# Designing a helical minibinder for the nucleoid-associated protein Rru_A3472

Target sequence: MKNIGQMLKQAQQLQTRMAEVQEELKAMDVSGQSAAGMCVVTLDGKGGVRSIKIDPSLVDPKETEVMEDLIVAAFNDAKAKVDEMVKEKMSELTGGLKLPPGMSLPF

Starting binder, 68 residues: EDLKNMSLVDKYTYLANILSEFDKIADIYENEVLKIEDEEEREKLEKEVREKFEKTLKKYLEFVKANQ

The site on Rru_A3472 was mostly helical and largely nonpolar. The binder's first helix lay along the target's Ile4 to Leu25 and also reached its Asp83, Val86, Met90 and Leu93. The second helix met the target's Ile4, Met7, Leu8, Leu14, Met90 and Thr94, and the loop from Leu97 onward.

All structures and binding changes described here were computed, not measured. Each variant was compared with the working design, the best up to that point and initially the starting binder.

## Tyr60 to Leu

Once Tyr60 to Leu was introduced, the binder became a weaker predicted binder. Tyrosine had rested against the target's Leu14, Thr94 and Leu97 and hydrogen-bonded to the backbone of Leu93, Thr94 and Leu97. The variant had no reliable pose, but leucine may simply have been too small. Tyr60 stayed.

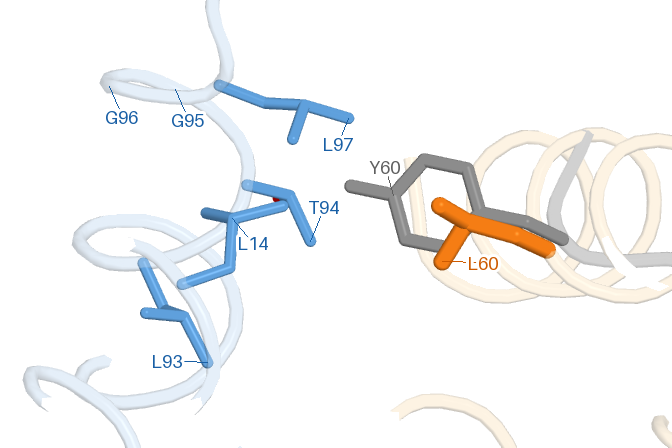
Tyr60 to Leu, old side chain gray and new orange, with the target's Leu14 and Leu93 to Leu97 in blue. These views use one predicted model apiece and draw its polar contacts as dashes; the text follows the consensus of the predictions, so the two can differ.

## Glu54 to Lys

With Glu54 to Lys, predicted association seemed to hold. The side chain traded the target's Pro106 for Met1. Tolerance of a reversed charge suggested a peripheral position, and the working design was unchanged.

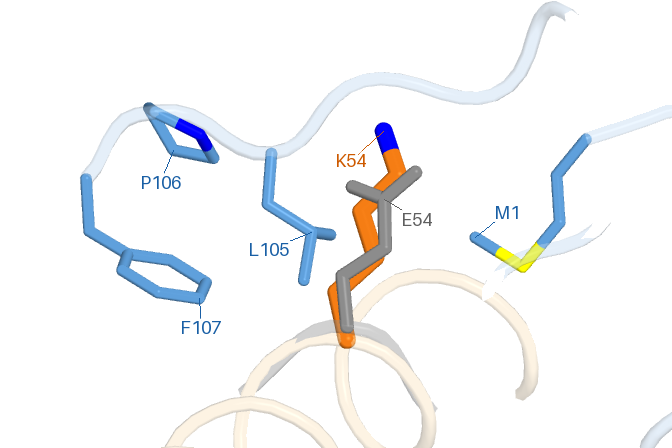
Glu54 to Lys, with the target's Met1 and Leu105 to Phe107.

## Lys11 to Thr, Leu34 to Pro, Tyr60 to Lys

This variant lost much of its predicted affinity and was dropped. No dependable pose emerged. Lys11 had lain against the target's Met90, while Leu34 had no steady partner. A charge in Tyr60's nonpolar surroundings and a proline in a helix were both plausible causes.

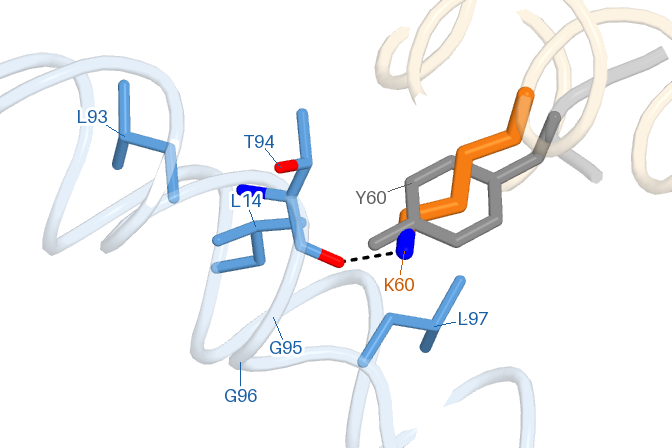
Tyr60 to Lys, with the target's Leu14 and Leu93 to Leu97.

## Leu15 to Arg, Leu19 to Val, Phe22 to Ile

Once these replacements were introduced, the binder became far weaker in the prediction, and they were discarded. Leu15 had touched the target's Met18 and Leu93, Leu19 its Leu14, Gln15 and Met18, and Phe22 its Ala11 and Leu97. The variant could not be placed reliably; adding charge and removing bulk probably spoiled this hydrophobic row.

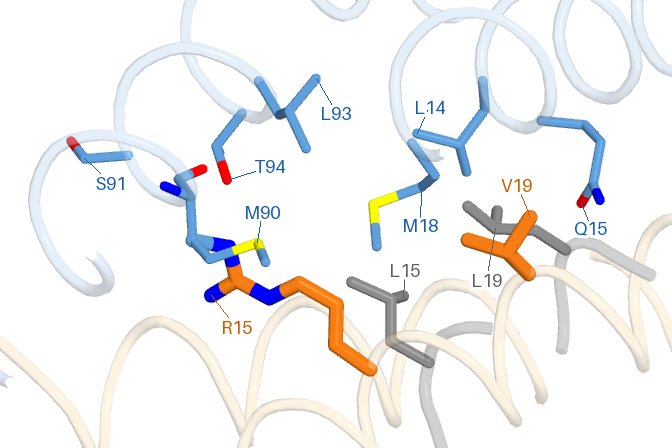
Leu15 to Arg and Leu19 to Val, with the target's Leu14, Gln15, Met18 and Leu93.

## Val9 to Asn, Ala16 to Asp, Glu30 to Phe

With these replacements, predicted association seemed to improve, and the variant became the working design. Glu30 had only grazed the target's Gln12, whereas Phe30 covered its Gly5, Leu8 and Lys9. Glycine leaves room on a helix surface for a flat ring, making Phe30 the likeliest contributor, although it was not tested alone. Asn9 and Asp16 only brushed the target's Lys46 and Met18, respectively. The binder's Tyr12 also gained backbone hydrogen bonds to the target's Val86 and Met90.

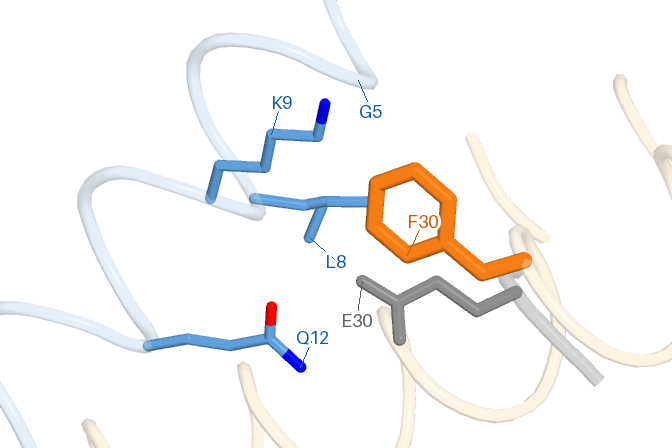
Glu30 to Phe, with the target's Gly5, Leu8, Lys9 and Gln12.

## Tyr12 to Met

The Tyr12 to Met variant gained predicted affinity and became the working design. Methionine kept the target's Met18, Val86 and Met90, but gave up Val21, Leu25, Leu93 and the hydrogen bonds. Meanwhile the binder's Leu8 reached the target's Lys87, and its Lys11 regained Met90. A flexible side chain may have let the helix seat better despite having fewer partners itself.

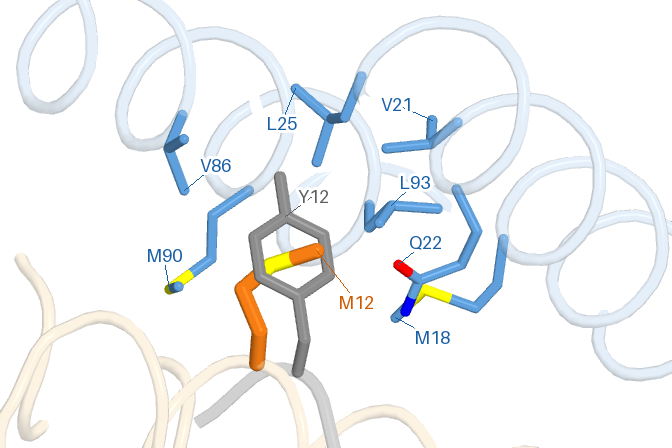
Tyr12 to Met, with the target's Met18, Val21, Leu25, Val86, Met90 and Leu93.

## Leu8 to Gln, Tyr29 to Phe, Tyr60 to Leu

Once these replacements were introduced, predicted binding became far weaker, and none was kept. Gln8 retained the target's Asp83, Val86 and Lys87 and added Met90, though with a more polar side chain. Phe29 preserved tyrosine's contacts. Leu60 held only the target's Leu97, losing Leu14, Thr94 and the hydrogen bonds, consistent with its earlier cost alone.

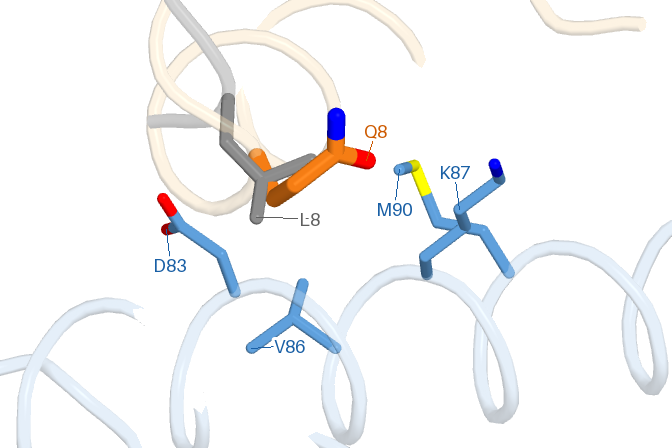
Leu8 to Gln, with the target's Asp83, Val86, Lys87 and Met90.

## Ala26 to Ser, Glu46 to Trp, Tyr60 to Trp

With these replacements, modelled association seemed to hold, leaving the working design in place. Trp60 covered the target's Leu14, Thr94 and Leu97 without tyrosine's hydrogen bonds, suggesting that aromatic bulk mattered more. Ser26 hydrogen-bonded to the target's Gln12 and Trp46 met its Met1 and Ile4, but the binder's Tyr29 and Phe30 lost contacts, perhaps cancelling those additions.

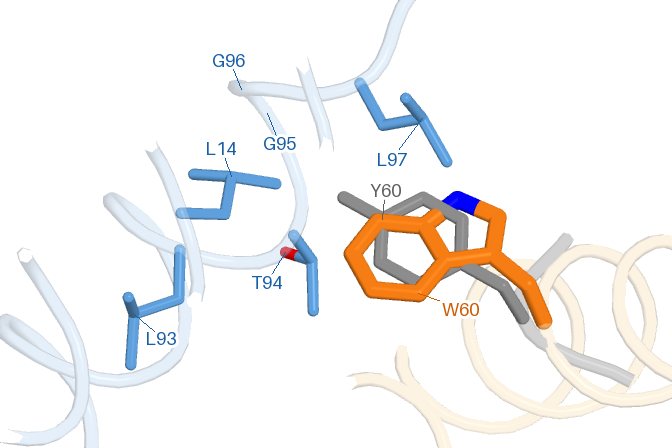
Tyr60 to Trp, with the target's Leu14 and Leu93 to Leu97.

## Asp23 to Ala

The Asp23 to Ala variant kept its predicted affinity and was not adopted. Alanine still touched the target's Gln15, so the carboxylate apparently added little.

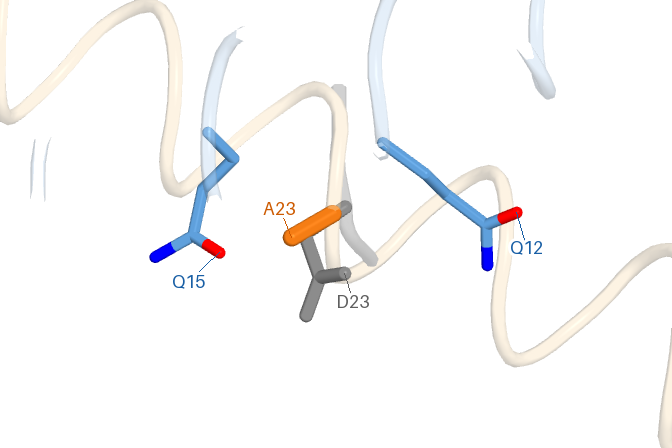
Asp23 to Ala, with the target's Gln12 and Gln15.

## Leu8 to Ala, Ile25 to Trp, Phe30 to Tyr

Once these replacements were introduced, the binder was predicted to bind more weakly, and they were set aside. Ala8 kept the target's Val86 but lost Asp83 and Lys87. Trp25 only skimmed the target's Leu8, which isoleucine had rested on. Tyr30 exchanged phenylalanine's broad packing for a hydrogen bond to the backbone of the target's Gly5. Any of these packing losses could have contributed.

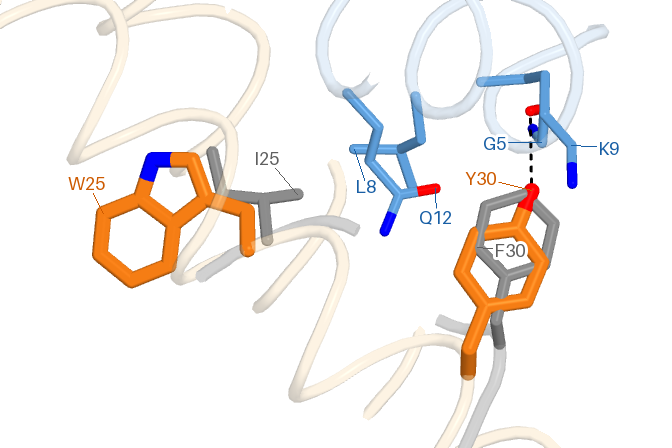
Phe30 to Tyr and Ile25 to Trp, with the target's Gly5, Leu8, Lys9 and Gln12.

## Leu15 to Gly

With Leu15 to Gly, predicted association seemed to deteriorate sharply, so leucine stayed. No credible pose remained. This lone replacement showed the position's importance: glycine removed the side chain bridging the target's Met18 and Leu93, and may also have loosened the helix.

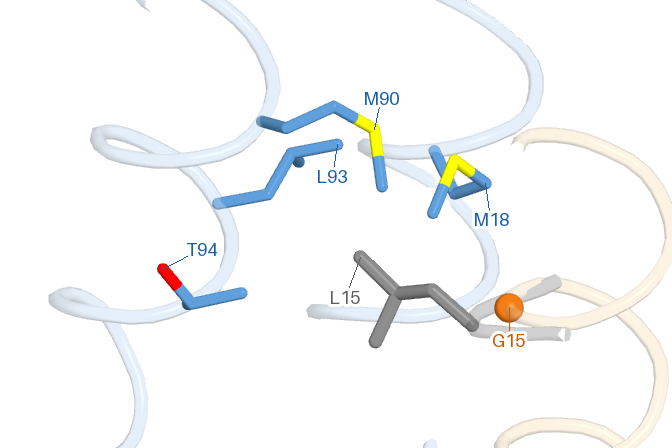
Leu15 to Gly, with the target's Met18, Met90, Leu93 and Thr94.

## Lys55 to Tyr, Lys58 to Leu, Tyr60 to Trp

This variant kept its predicted affinity and did not displace the working design. Position 55 had no steady partner before or after, and Leu58 left the target's Phe107 to graze Pro106. Trp60 lay against the target's Leu14, Leu93, Thr94 and Leu97, again apparently an adequate stand-in without hydrogen bonds.

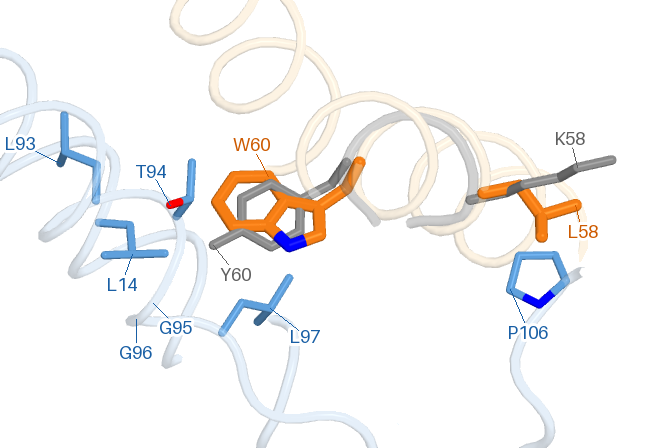
Tyr60 to Trp and Lys58 to Leu, with the target's Leu14, Leu93 to Leu97 and Pro106.

## Phe30 to Val, Phe53 to Tyr, Leu57 to Ile

Once these replacements were introduced, computed binding became much weaker, and the variant was dropped. Val30 held none of the ring's contacts. Tyr53 kept the target's Met7 and Leu8 but lost Ile4, and Ile57 moved from the target's Leu97 to Leu99. Uncovering the target's first helix was a likely, though not isolated, cause.

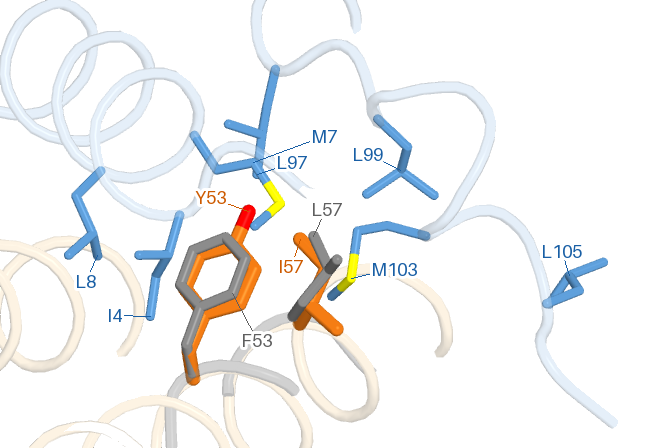
Phe53 to Tyr and Leu57 to Ile, with the target's Ile4, Met7, Leu8, Leu97 and Leu99.

## Leu15 to Lys, Tyr29 to Arg, Glu54 to Asp

With these replacements, predicted association seemed to deteriorate greatly, and none was retained. The pose was uncertain. Position 54 had already tolerated change, so suspicion fell on the new charges at position 15, facing the target's Met18 and Leu93, and position 29, facing its Ile4, Gly5 and Leu8.

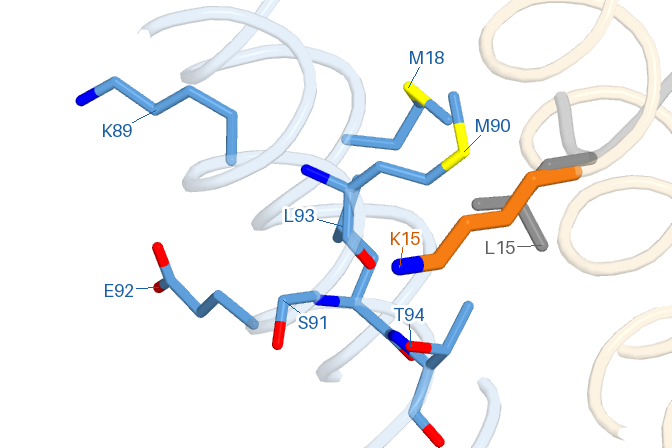
Leu15 to Lys, laid onto the earlier design's pose, with the target's Met18, Met90 and Leu93.

## Asp23 to Thr, Arg50 to Met, Leu61 to Thr

This variant lost predicted affinity and was not kept. Thr23 only brushed the target's Gln15, Met50 kept its Ile4 but lost Met1, and Thr61 let go of its Leu99. Since position 23 had tolerated alanine, the other replacements seemed likelier causes.

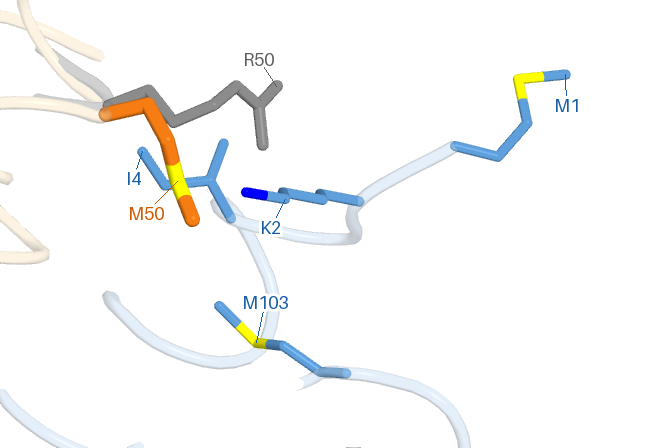
Arg50 to Met, with the target's Met1, Lys2 and Ile4.

## Ile25 to Glu, Leu61 to Asn, Val64 to Leu

Once these replacements were introduced, the binder became weaker in the prediction, and the working design stood. Glu25 and Asn61 made only glancing contact with the target's Leu8 and Leu99, respectively, probably being too polar for those leucines. Leu64 kept the target's Thr94, but the binder's Tyr60 lost its packing there.

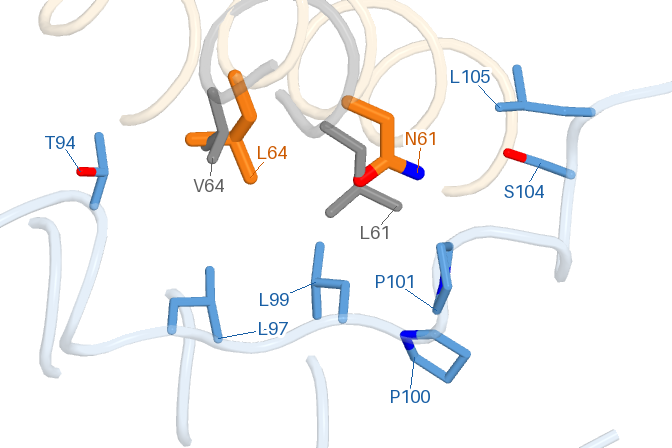
Leu61 to Asn and Val64 to Leu, with the target's Thr94, Leu97 and Leu99.

## Met12 to Phe, Leu19 to Gln, Lys55 to Glu

With these replacements, modelled association seemed to deteriorate steeply, and they were discarded. Phe12 left the target's Met18, Val86 and Met90 for Gln22, Leu25 and Lys46. Gln19 hydrogen-bonded to the target's Gln15 but lost Leu14, while Glu55 had no steady partner. The new polar bonds apparently could not repay the lost nonpolar packing.

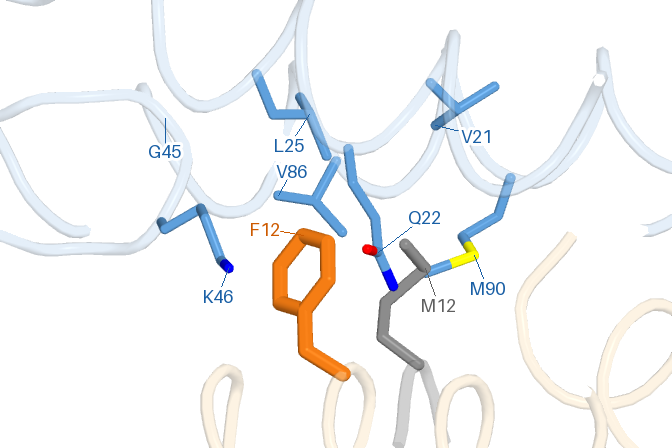
Met12 to Phe, with the target's Gln22, Leu25, Lys46, Val86 and Met90.

## Ser20 to Glu

The Ser20 to Glu variant kept its predicted affinity and was not adopted. Serine's hydrogen bond to the target's Gln15 gave way to a faint contact, suggesting that it had contributed little.

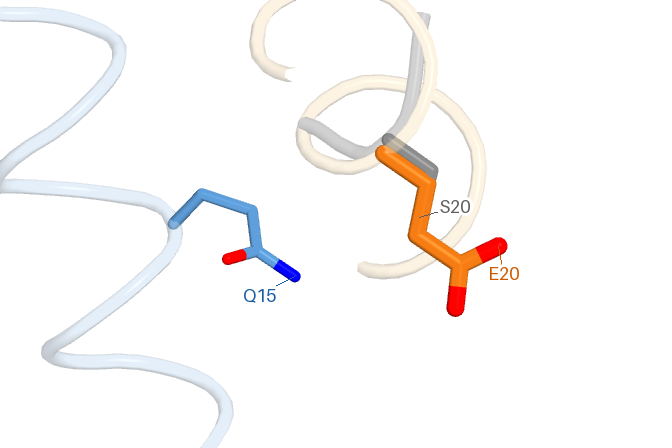
Ser20 to Glu, with the target's Gln15.

## What this target wants from a binder

The best design combined Val9 to Asn, Tyr12 to Met, Ala16 to Asp and Glu30 to Phe. It had a confidently modelled interface and was predicted to bind far better than the start.

Final binder: EDLKNMSLNDKMTYLDNILSEFDKIADIYFNEVLKIEDEEEREKLEKEVREKFEKTLKKYLEFVKANQ

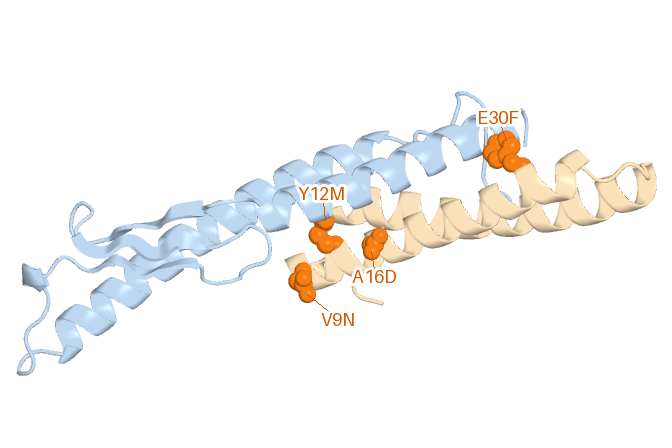
The whole final complex, target pale blue and binder pale orange, with side chains that differ from the start as orange spheres.

The predictions favored a continuous nonpolar face. Single replacements supported leucine at binder position 15, between the target's Met18 and Leu93; methionine over tyrosine at 12, against its Met18, Val86 and Met90; and tyrosine over leucine at 60, beside its Leu14, Thr94 and Leu97. Tryptophan also appeared acceptable at 60.

Grouped replacements pointed, less firmly, to Phe30 over the target's Gly5 and Leu8, and to keeping the binder's Leu8, Leu19, Phe22, Ile25, Tyr29, Phe53, Leu57 and Leu61. Binder positions 20, 23 and 54 tolerated the single replacements tried. The predictions argued against shrinking the central hydrophobic side chains, placing charge among them, or trading their packing for hydrogen bonds.